Side-chain changes in a minibinder against Ferrimonas YfbV

The starting design was an 82-residue minibinder that laid a long first helix across the mostly helical UPF0208 membrane protein YfbV from Ferrimonas, with its third helix resting on a largely hydrophobic surface. No experiments went into this work, and all structures and binding effects are computed predictions.

Target sequence: MQLIERLHEGHRYMKAWPLHPVLAGRFPEERVIRATRFGLRWLPVVAMLGLAFQISAMGSEILPVALAQAMLIISIPLQGLYWLGWRSVQPLPLPVLNWCKEVRARLVEAGCEVAPLMPQSQYRHMACLLERAFRRLDDAFWCDH

Starting binder: RRRRRRRRLRSDSARAIQRAQQAEFRRSMRPFFSRRASAAAAVNAEALRRMPRSGRDNPGAVLFILLLFAIVLAYQRIMMRP

Structure prediction before any mutation:
């Protein structure tokens, strides 16, 4: 998968991930998503101000080094998107897959039509399943699971 | 009693998932964090080497070099927290 395609997949996964305390306690995705959104908004500003400051303080001869520093700062949110894109297509570990099967069974019991989970189901498929589950299943289920 | 035992087993299962997920996250992120920290240190060293004599007396230039490294380390520390 090319870098640009992975960044796009990371953006899609970031938008699809449901924000719920149950997931925040089990998975790192919310932490990565929050850090990536914050970085995409503010780290380009920090990089530009830092570049301007270094040229002002040390002259234009520092420019190649100052650009490298700016690129390193901007790489932080881009790595976040890259990781999310890579993560979204990874297969679910068996304990997570089994937990997702329980959630699906409960959704079917509640009357929702839900496709069966495959052994090679991916994190992006889990995100979609759980988004529906958080809308349809009550808090008593989540306290038990 | 059966309901309480099931809750304990579910809670233990949730903690097991959390621990495995954090370990996988740390393993997947560690190469990127290591490379970025090394690159930041190298770029800072080059900045200090290129700094003119009048720039070495400017505390703002030194503070910015430290700020870059601090931003990289703080981001990595926040991401590595359980």
């Amino acid at each position: 998968m090319q870098l640009i395609e992975r960044l796009h997949e990371g953006h899609r996964y970031m938008k699809a991930w449901p924000l719920h305390p149950v997931l925040a306690g089990r998975f790192p995705e919310e932490r990565v998503i929050r850090a990536t959104r914050f970085g995409l908004r503010w780290l380009p500003v920090v990089a530009m101000l830092g570049l301007a400051f270094q040229i002002s303080a040390m002259g234009s001869e520092i420019l190649p080094v100052a650009l490298a520093q700016a690129m390193l700062i901007i790489s932080i949110p881009l790595q976040g998107l890259y990781w999310l894109g890579w993560r979204s297509v990874q297969p679910l570990p068996l304990p997570v897959l089994n937990w997702c099967k329980e959630v699906r069974a409960r959704l079917v019991e509640a009357g929702c039509e839900v496709a069966p989970l495959m052994p090679q189901s991916q994190y992006r498929h889990m995100a979609c399943l759980l988004e529906r589950a958080f809308r349809r299943l009550d808090d008593a289920f989540w306290c038990d699971h | 009693r059966r309901r309480r035992r099931r809750r304990r087993l579910r809670s233990d299962s949730a903690r097991a998932i959390q621990r495995a997920q954090q370990a996988e996250f740390r393993r997947s992120m560690r190469p990127f964090f290591s490379r970025r920290a090394s690159a930041a240190a190298a770029v800072n060293a080059e900045a200090l080497r290129r700094m003119p004599r009048s720039g070495r007396d400017n505390p703002g230039a030194v503070l910015f070099i430290l700020l870059l490294f601090a931003i990289v380390l703080a981001y990595q520390r926040i991401m590595m927290r359980p």

Each round applied several changes to the parent sequence, meaning the best design up to that point.

Round 1 made the binder changes I17E, R81Y and P82Q. I17 had rested on target R26, F27 and P95, while R81 made a backbone hydrogen bond to target R31 and P82 grazed that same arginine. The calculation strongly disfavored the variant and could not place it reliably. Putting a charge against a phenylalanine and a proline may have been costly.

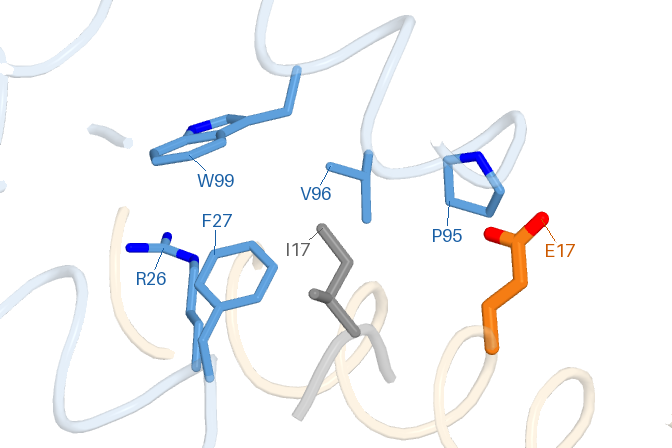
I17E overlaid on the parent pose near target R26, F27 and P95, with the old side chain gray, the new one orange and target residues blue. These views use one predicted model apiece and draw its polar contacts as dashes; the discussion ignores those that don't recur across predictions.

Round 2 tried I17W, M29L, N58W and A61F. Besides the I17 site, this involved M29 on target W83, N58 just reaching target A57, and A61 brushing target F53, A57 and M58. The modelled interaction got much weaker. No dependable pose emerged, so crowding by the new aromatic rings is only a guess.

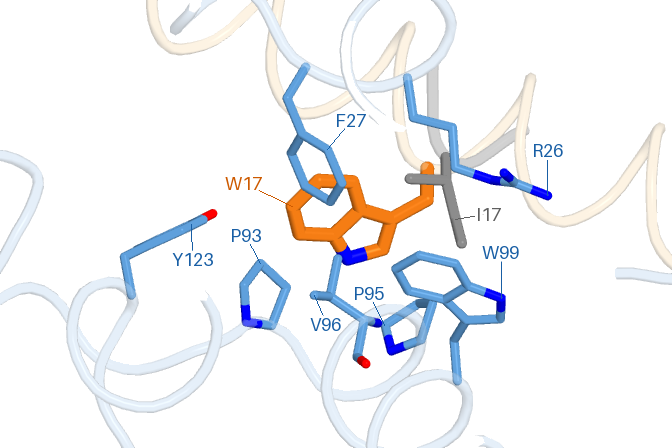
I17W overlaid on the parent pose near target R26, F27, P95 and W99.

Round 3 combined R10L, F33H and F64L. R10 had formed a salt bridge with target E102 and touched D144 and H145, F33 lay on target Q79, and F64 covered target G50, F53 and Q54. This set was heavily disfavored, and its placement was uncertain. Giving up a charge pair and two phenyl rings together may have removed too much support.

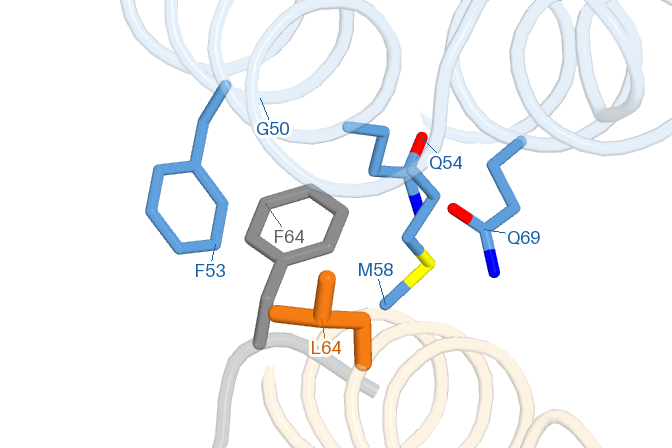
F64L beside target G50, F53 and Q54.

Round 4 introduced F32W, A47R and L68E. F32 had touched target Q79, A47 had skimmed target I62, V65 and Q69, and L68 sat against target Q69 and I73. The modelled interaction got weaker. W32 stayed on target Q79 and R47 gained a hydrogen bond to target Q54, but E68 kept only target I73, and binder N44 lost its hydrogen bond to target Q69. A carboxylate against an isoleucine is a plausible culprit, since it sheds water without gaining a polar partner.

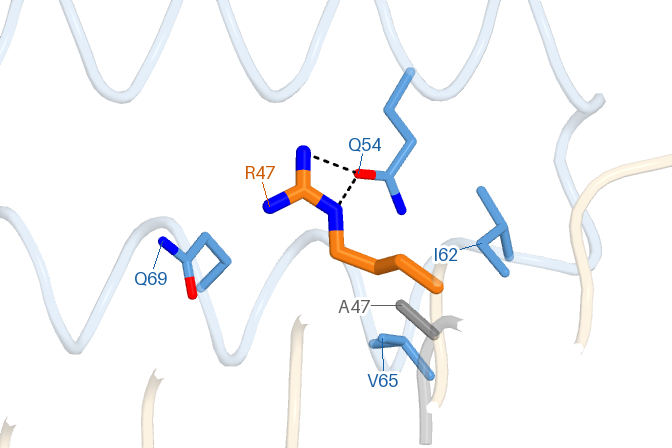
A47R among target Q54, I62, V65 and Q69.

Round 5 repeated R10L and F64L, now with Q22M and A61I. Q22 had hydrogen-bonded to target R31, and A61 had only light contacts around target F53. The calculation disfavored the result. In a shifted pose, I61 settled on target F53, A57 and M58 and M22 met target W83, while L10 had no lasting partner and L64 lost target Q54. The added packing apparently did not repay the lost interactions.

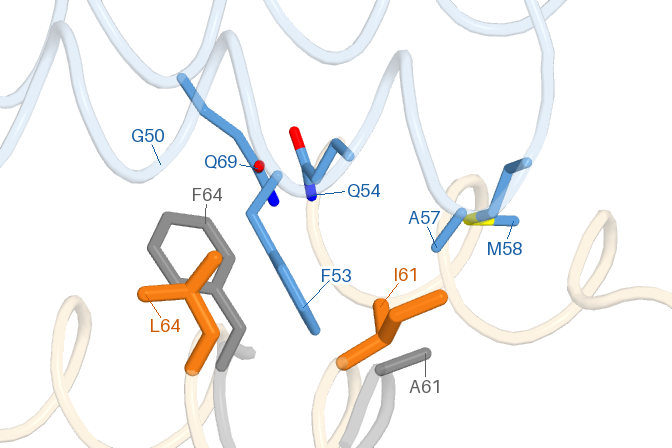
F64L and A61I with target G50, F53, A57 and M58.

Round 6 made A14S, F33Y, R50K and R81Y. A14 had grazed target R26, F33 lay on target Q79, R50 leaned on target I62 and V65, and the R81 backbone bonded to target R31. The modelled interaction became far weaker. With no trustworthy pose, the contacts offer no explanation.

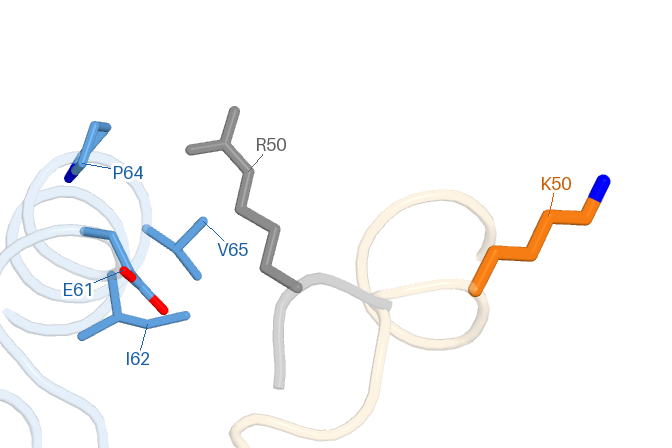
R50K overlaid on the parent pose near target E61, I62 and V65.

Round 7 tested R7L, A14F, I65V and R81Q. R7 had a salt bridge to target D144, A14 was near target R26, I65 lightly met target Q54 and Q69, and R81 bonded to target R31. The calculation was essentially indifferent. L7 lost the salt bridge, F14 reached target R26 and W99, and V65 met target M58, so gains and losses may have cancelled. Q81 kept the bond to target R31, as suits a contact made through the backbone.

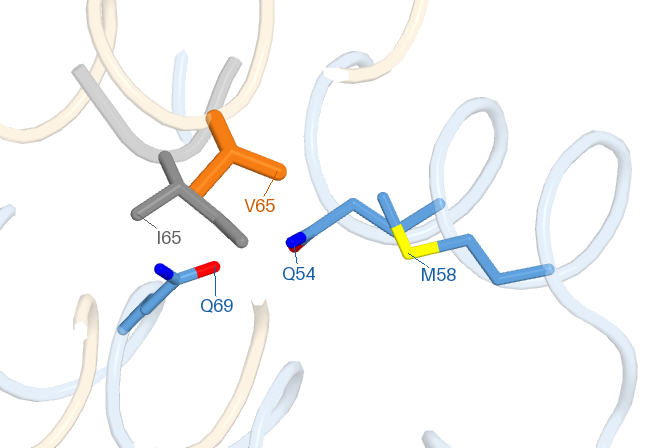
I65V with target Q54, M58 and Q69.

Round 8 brought A14M, Q21E and F25I. A14 had just reached target R26, Q21 touched target F27 and hydrogen-bonded to R87 and Y123, and F25 lay across target P28, V32 and W83. The variant was strongly disfavored. M14 packed against target R26 and E21 gained a salt bridge to target R87, but I25 lost target V32. The smaller, branched isoleucine may have filled the site poorly, or burying glutamate may have cost more than the salt bridge returned.

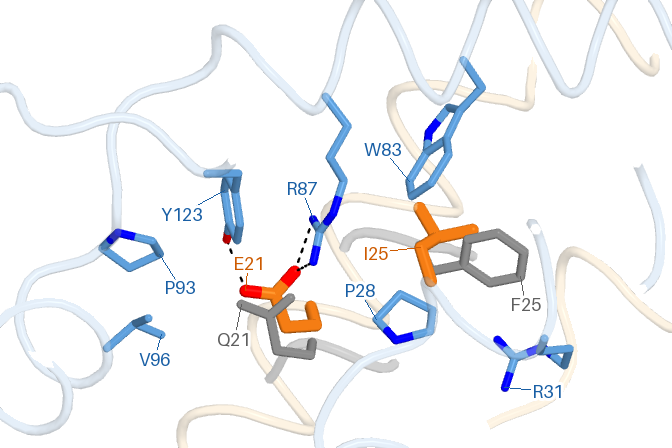
Q21E and F25I with target P28, W83, R87 and Y123.

Round 9 used Q21R, S28K and A40Y. Q21 had bonded to target R87 and Y123, S28 hydrogen-bonded to target W83 and touched W86, and A40 brushed target L72. The modelled interaction weakened greatly, leaving no reliable placement. Repulsion between the new arginine and target R87 is one possible reason.

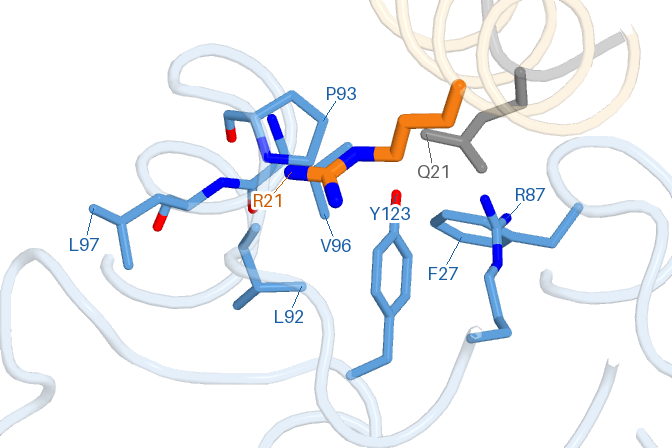
Q21R overlaid on the parent pose near target F27, R87 and Y123.

Round 10 combined R7A, A14F, I17T and A61V. R7 had paired with target D144 and I17 covered target R26, F27 and P95, while both alanines made only glancing contact. The modelled interaction stayed about level. The pose moved, with F14 spreading over target R26, F27, P95, V96 and W99, and T17 keeping only target P95. V61 met target F53 and M58, and A7 had no stable partner. The new ring may have made up for the shorter side chains.

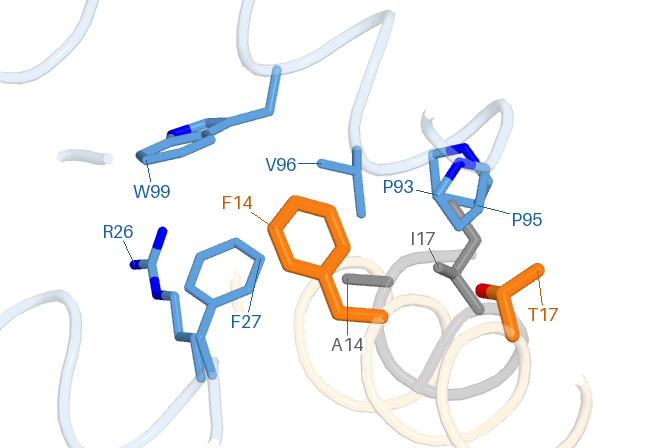
A14F and I17T near target R26, F27, P95 and W99, with the old binder overlaid on the new pose.

Round 11 made A14P, M29L and R36D. A14 had been near target R26 and M29 on target W83, while R36 hydrogen-bonded to target S75 and Q79 and lay against I76. The calculation disfavored this by a wide margin. L29 kept its contact and P14 hardly engaged, while D36 retained only a bond to target Q79. Those losses could have mattered, as could proline disturbing the long helix.

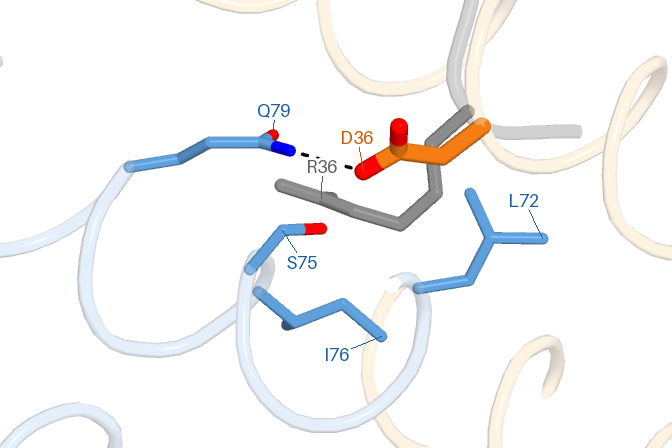
R36D with target L72, S75, I76 and Q79.

Round 12 tried S28L, R36N and M79W. S28 had contacted target W83 and W86, R36 held target S75, I76 and Q79, and M79 touched target V32 and made a backbone bond to R31. The modelled interaction was roughly unchanged. L28 kept target W86, N36 bonded only to target Q79, and W79 moved onto target G80 with its backbone bond intact. The wider contacts of binder R36 therefore seemed dispensable, at least in this combination.

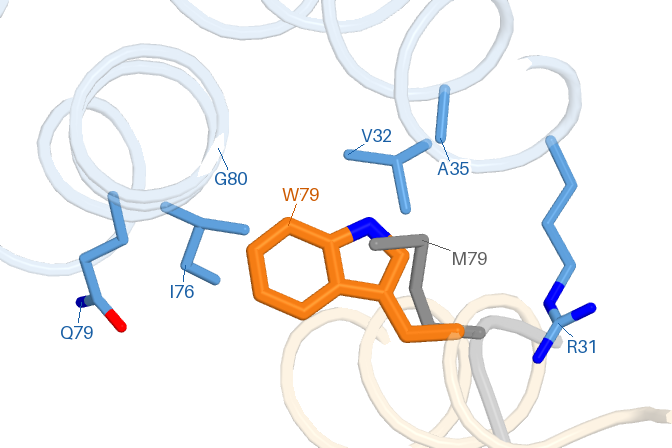
M79W near target R31, V32 and G80.

Round 13, still built on the starting design, introduced S28F, R56K, A61L and Y75F. S28 had contacted target W83 and W86, R56 had no regular partner, A61 skimmed target F53, A57 and M58, and Y75 rested on target A35 and I76. The modelled interaction got stronger, and all four changes entered the parent sequence.

F28 now lay against target Y82, W83 and W86, L61 pressed on the residues alanine had skimmed, and F75 added target F38, G39 and L43. Binder E24 also gained a salt bridge to target R87. Better hydrophobic matching is the likely reason: a ring met an aromatic cluster, leucine filled a gap, and losing a hydroxyl may have let another ring settle into nonpolar surroundings. No single change can be credited.

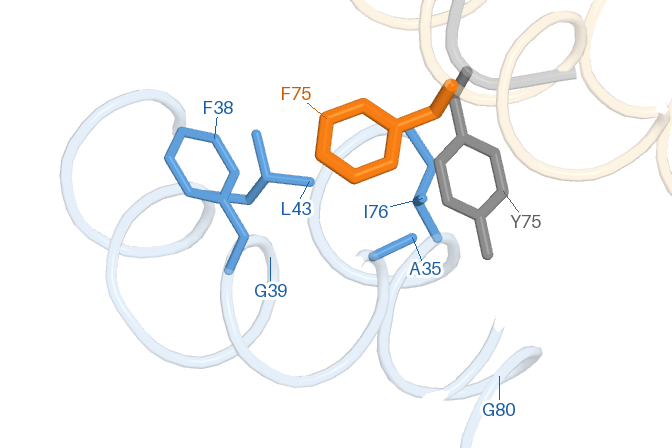
Y75F with target A35, F38, G39, L43 and I76.

Round 14 applied E24N, R36Q and F75L to the new parent sequence. E24 had paired with target R87, R36 bonded to target S75 and Q79, and F75 filled the patch around target F38. The calculation strongly disfavored the variant. N24 scarcely reached the target, Q36 bonded only to target S75, and L75 kept only target I76. Losing the salt bridge and the ring's broad packing probably both contributed.

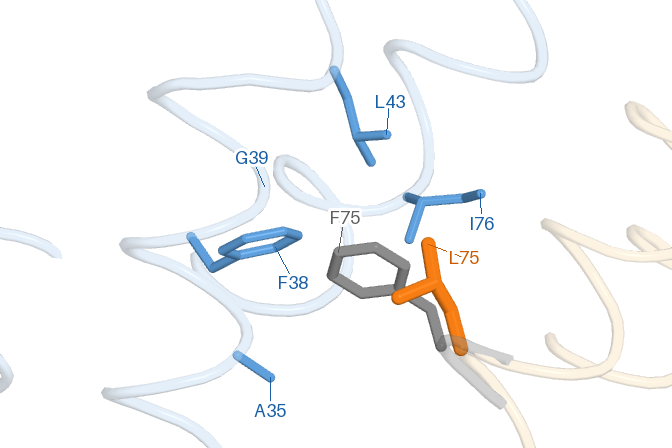
F75L with target A35, F38, G39, L43 and I76.

Round 15 made R3Y, R6K, E24V and R36K. R3 had grazed target D144 and R6 had no consistent contact, whereas E24 engaged target R87 and R36 engaged target S75, I76 and Q79. The modelled interaction got far weaker, and the pose was unresolved. Removing the charge pair at binder position 24 was again a suspect, though never tested alone.

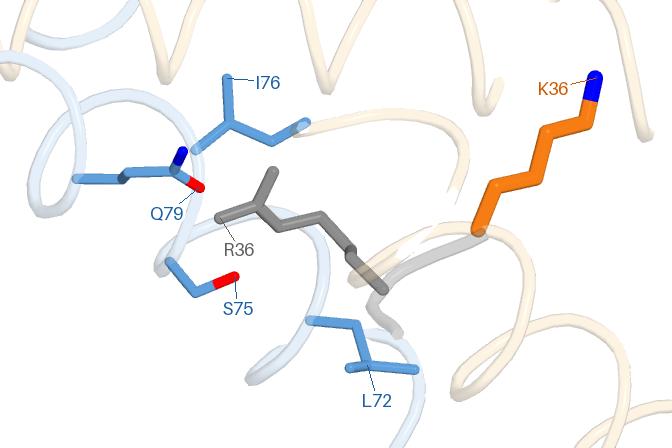
R36K overlaid on the parent pose near target S75, I76 and Q79.

Round 16 combined Q18L, E24F, A39E and F64V. Q18 had touched target G25 and R26, E24 paired with target R87, A39 sat on target L72, and F64 covered target G50 and F53. This was heavily disfavored, with no credible placement. Possible causes include the missing salt bridge, a charge facing a leucine, and valine being too short to replace the ring.

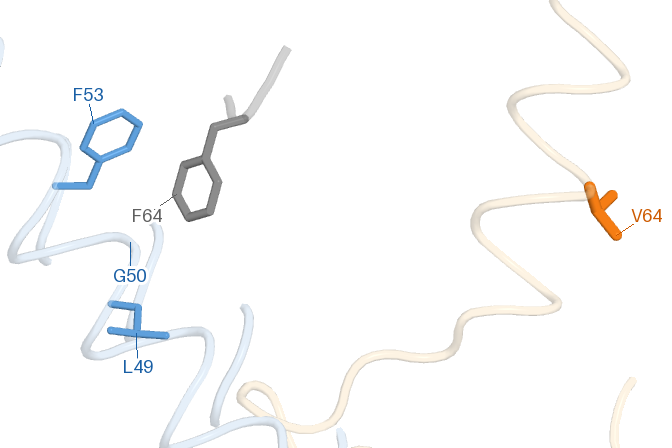
F64V overlaid on the parent pose near target L49, G50 and F53.

Round 17 combined Q18A, A39L and R81T. Q18 had lain against target G25 and R26, A39 touched target L72, and R81 made its backbone bond to target R31. The calculation favored the variant, and all three changes were kept. A18 retained target R26, L39 stayed on target L72, and T81 preserved the backbone bond. The contacts do little to explain the gain, although leucine may bury more nonpolar surface and alanine suits a helix.

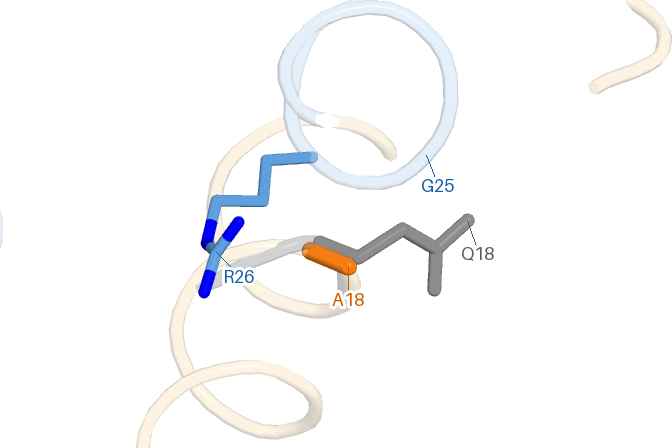
Q18A beside target G25 and R26.

The best design overall came from round 17 and carried Q18A, S28F, A39L, R56K, A61L, Y75F and R81T. The calculation favored it far above the start and predicted its interface with confidence.

Final binder: RRRRRRRRLRSDSARAIARAQQAEFRRFMRPFFSRRASLAAAVNAEALRRMPRSGKDNPGLVLFILLLFAIVLAFQRIMMTP

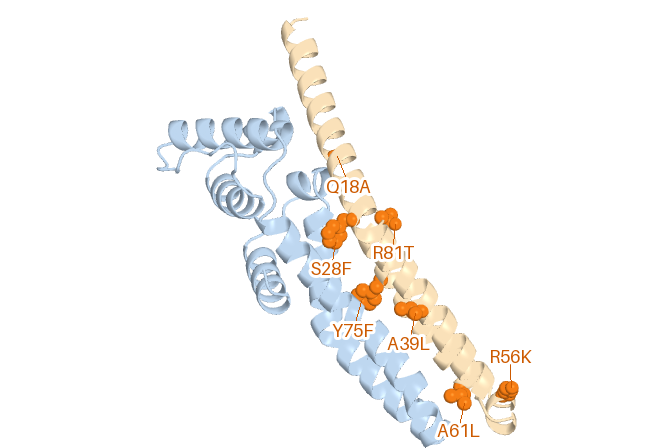
The whole final complex, with the target pale blue, the binder pale orange and side chains that differ from the start as orange spheres.

For this target, the predictions favor broad hydrophobic coverage from two helices. On the binder's first helix, that means aromatic F25 and F28 around target W83, with M29 alongside, and nonpolar L39 and V43 along target V65 to L72. On the third, it means L61 and F64 around target F53, L68 on target I73, and F75 reaching target A35, F38 and L43. The favored polar contacts are binder Q21 with target R87 and Y123, acidic E24 with target R87, and R36 with target S75 and Q79, though asparagine was tolerated there once. Target R31 takes hydrogen bonds from binder Q22 and the C-terminal backbone, where several side chains were accepted.

The predictions disfavored combinations that put glutamate at binder positions 17, 39 or 68, shrank the rings at 25, 64 or 75, charged position 21, removed E24 or placed proline in the long helix. Since every change came with others, these are tendencies of the calculation rather than isolated effects.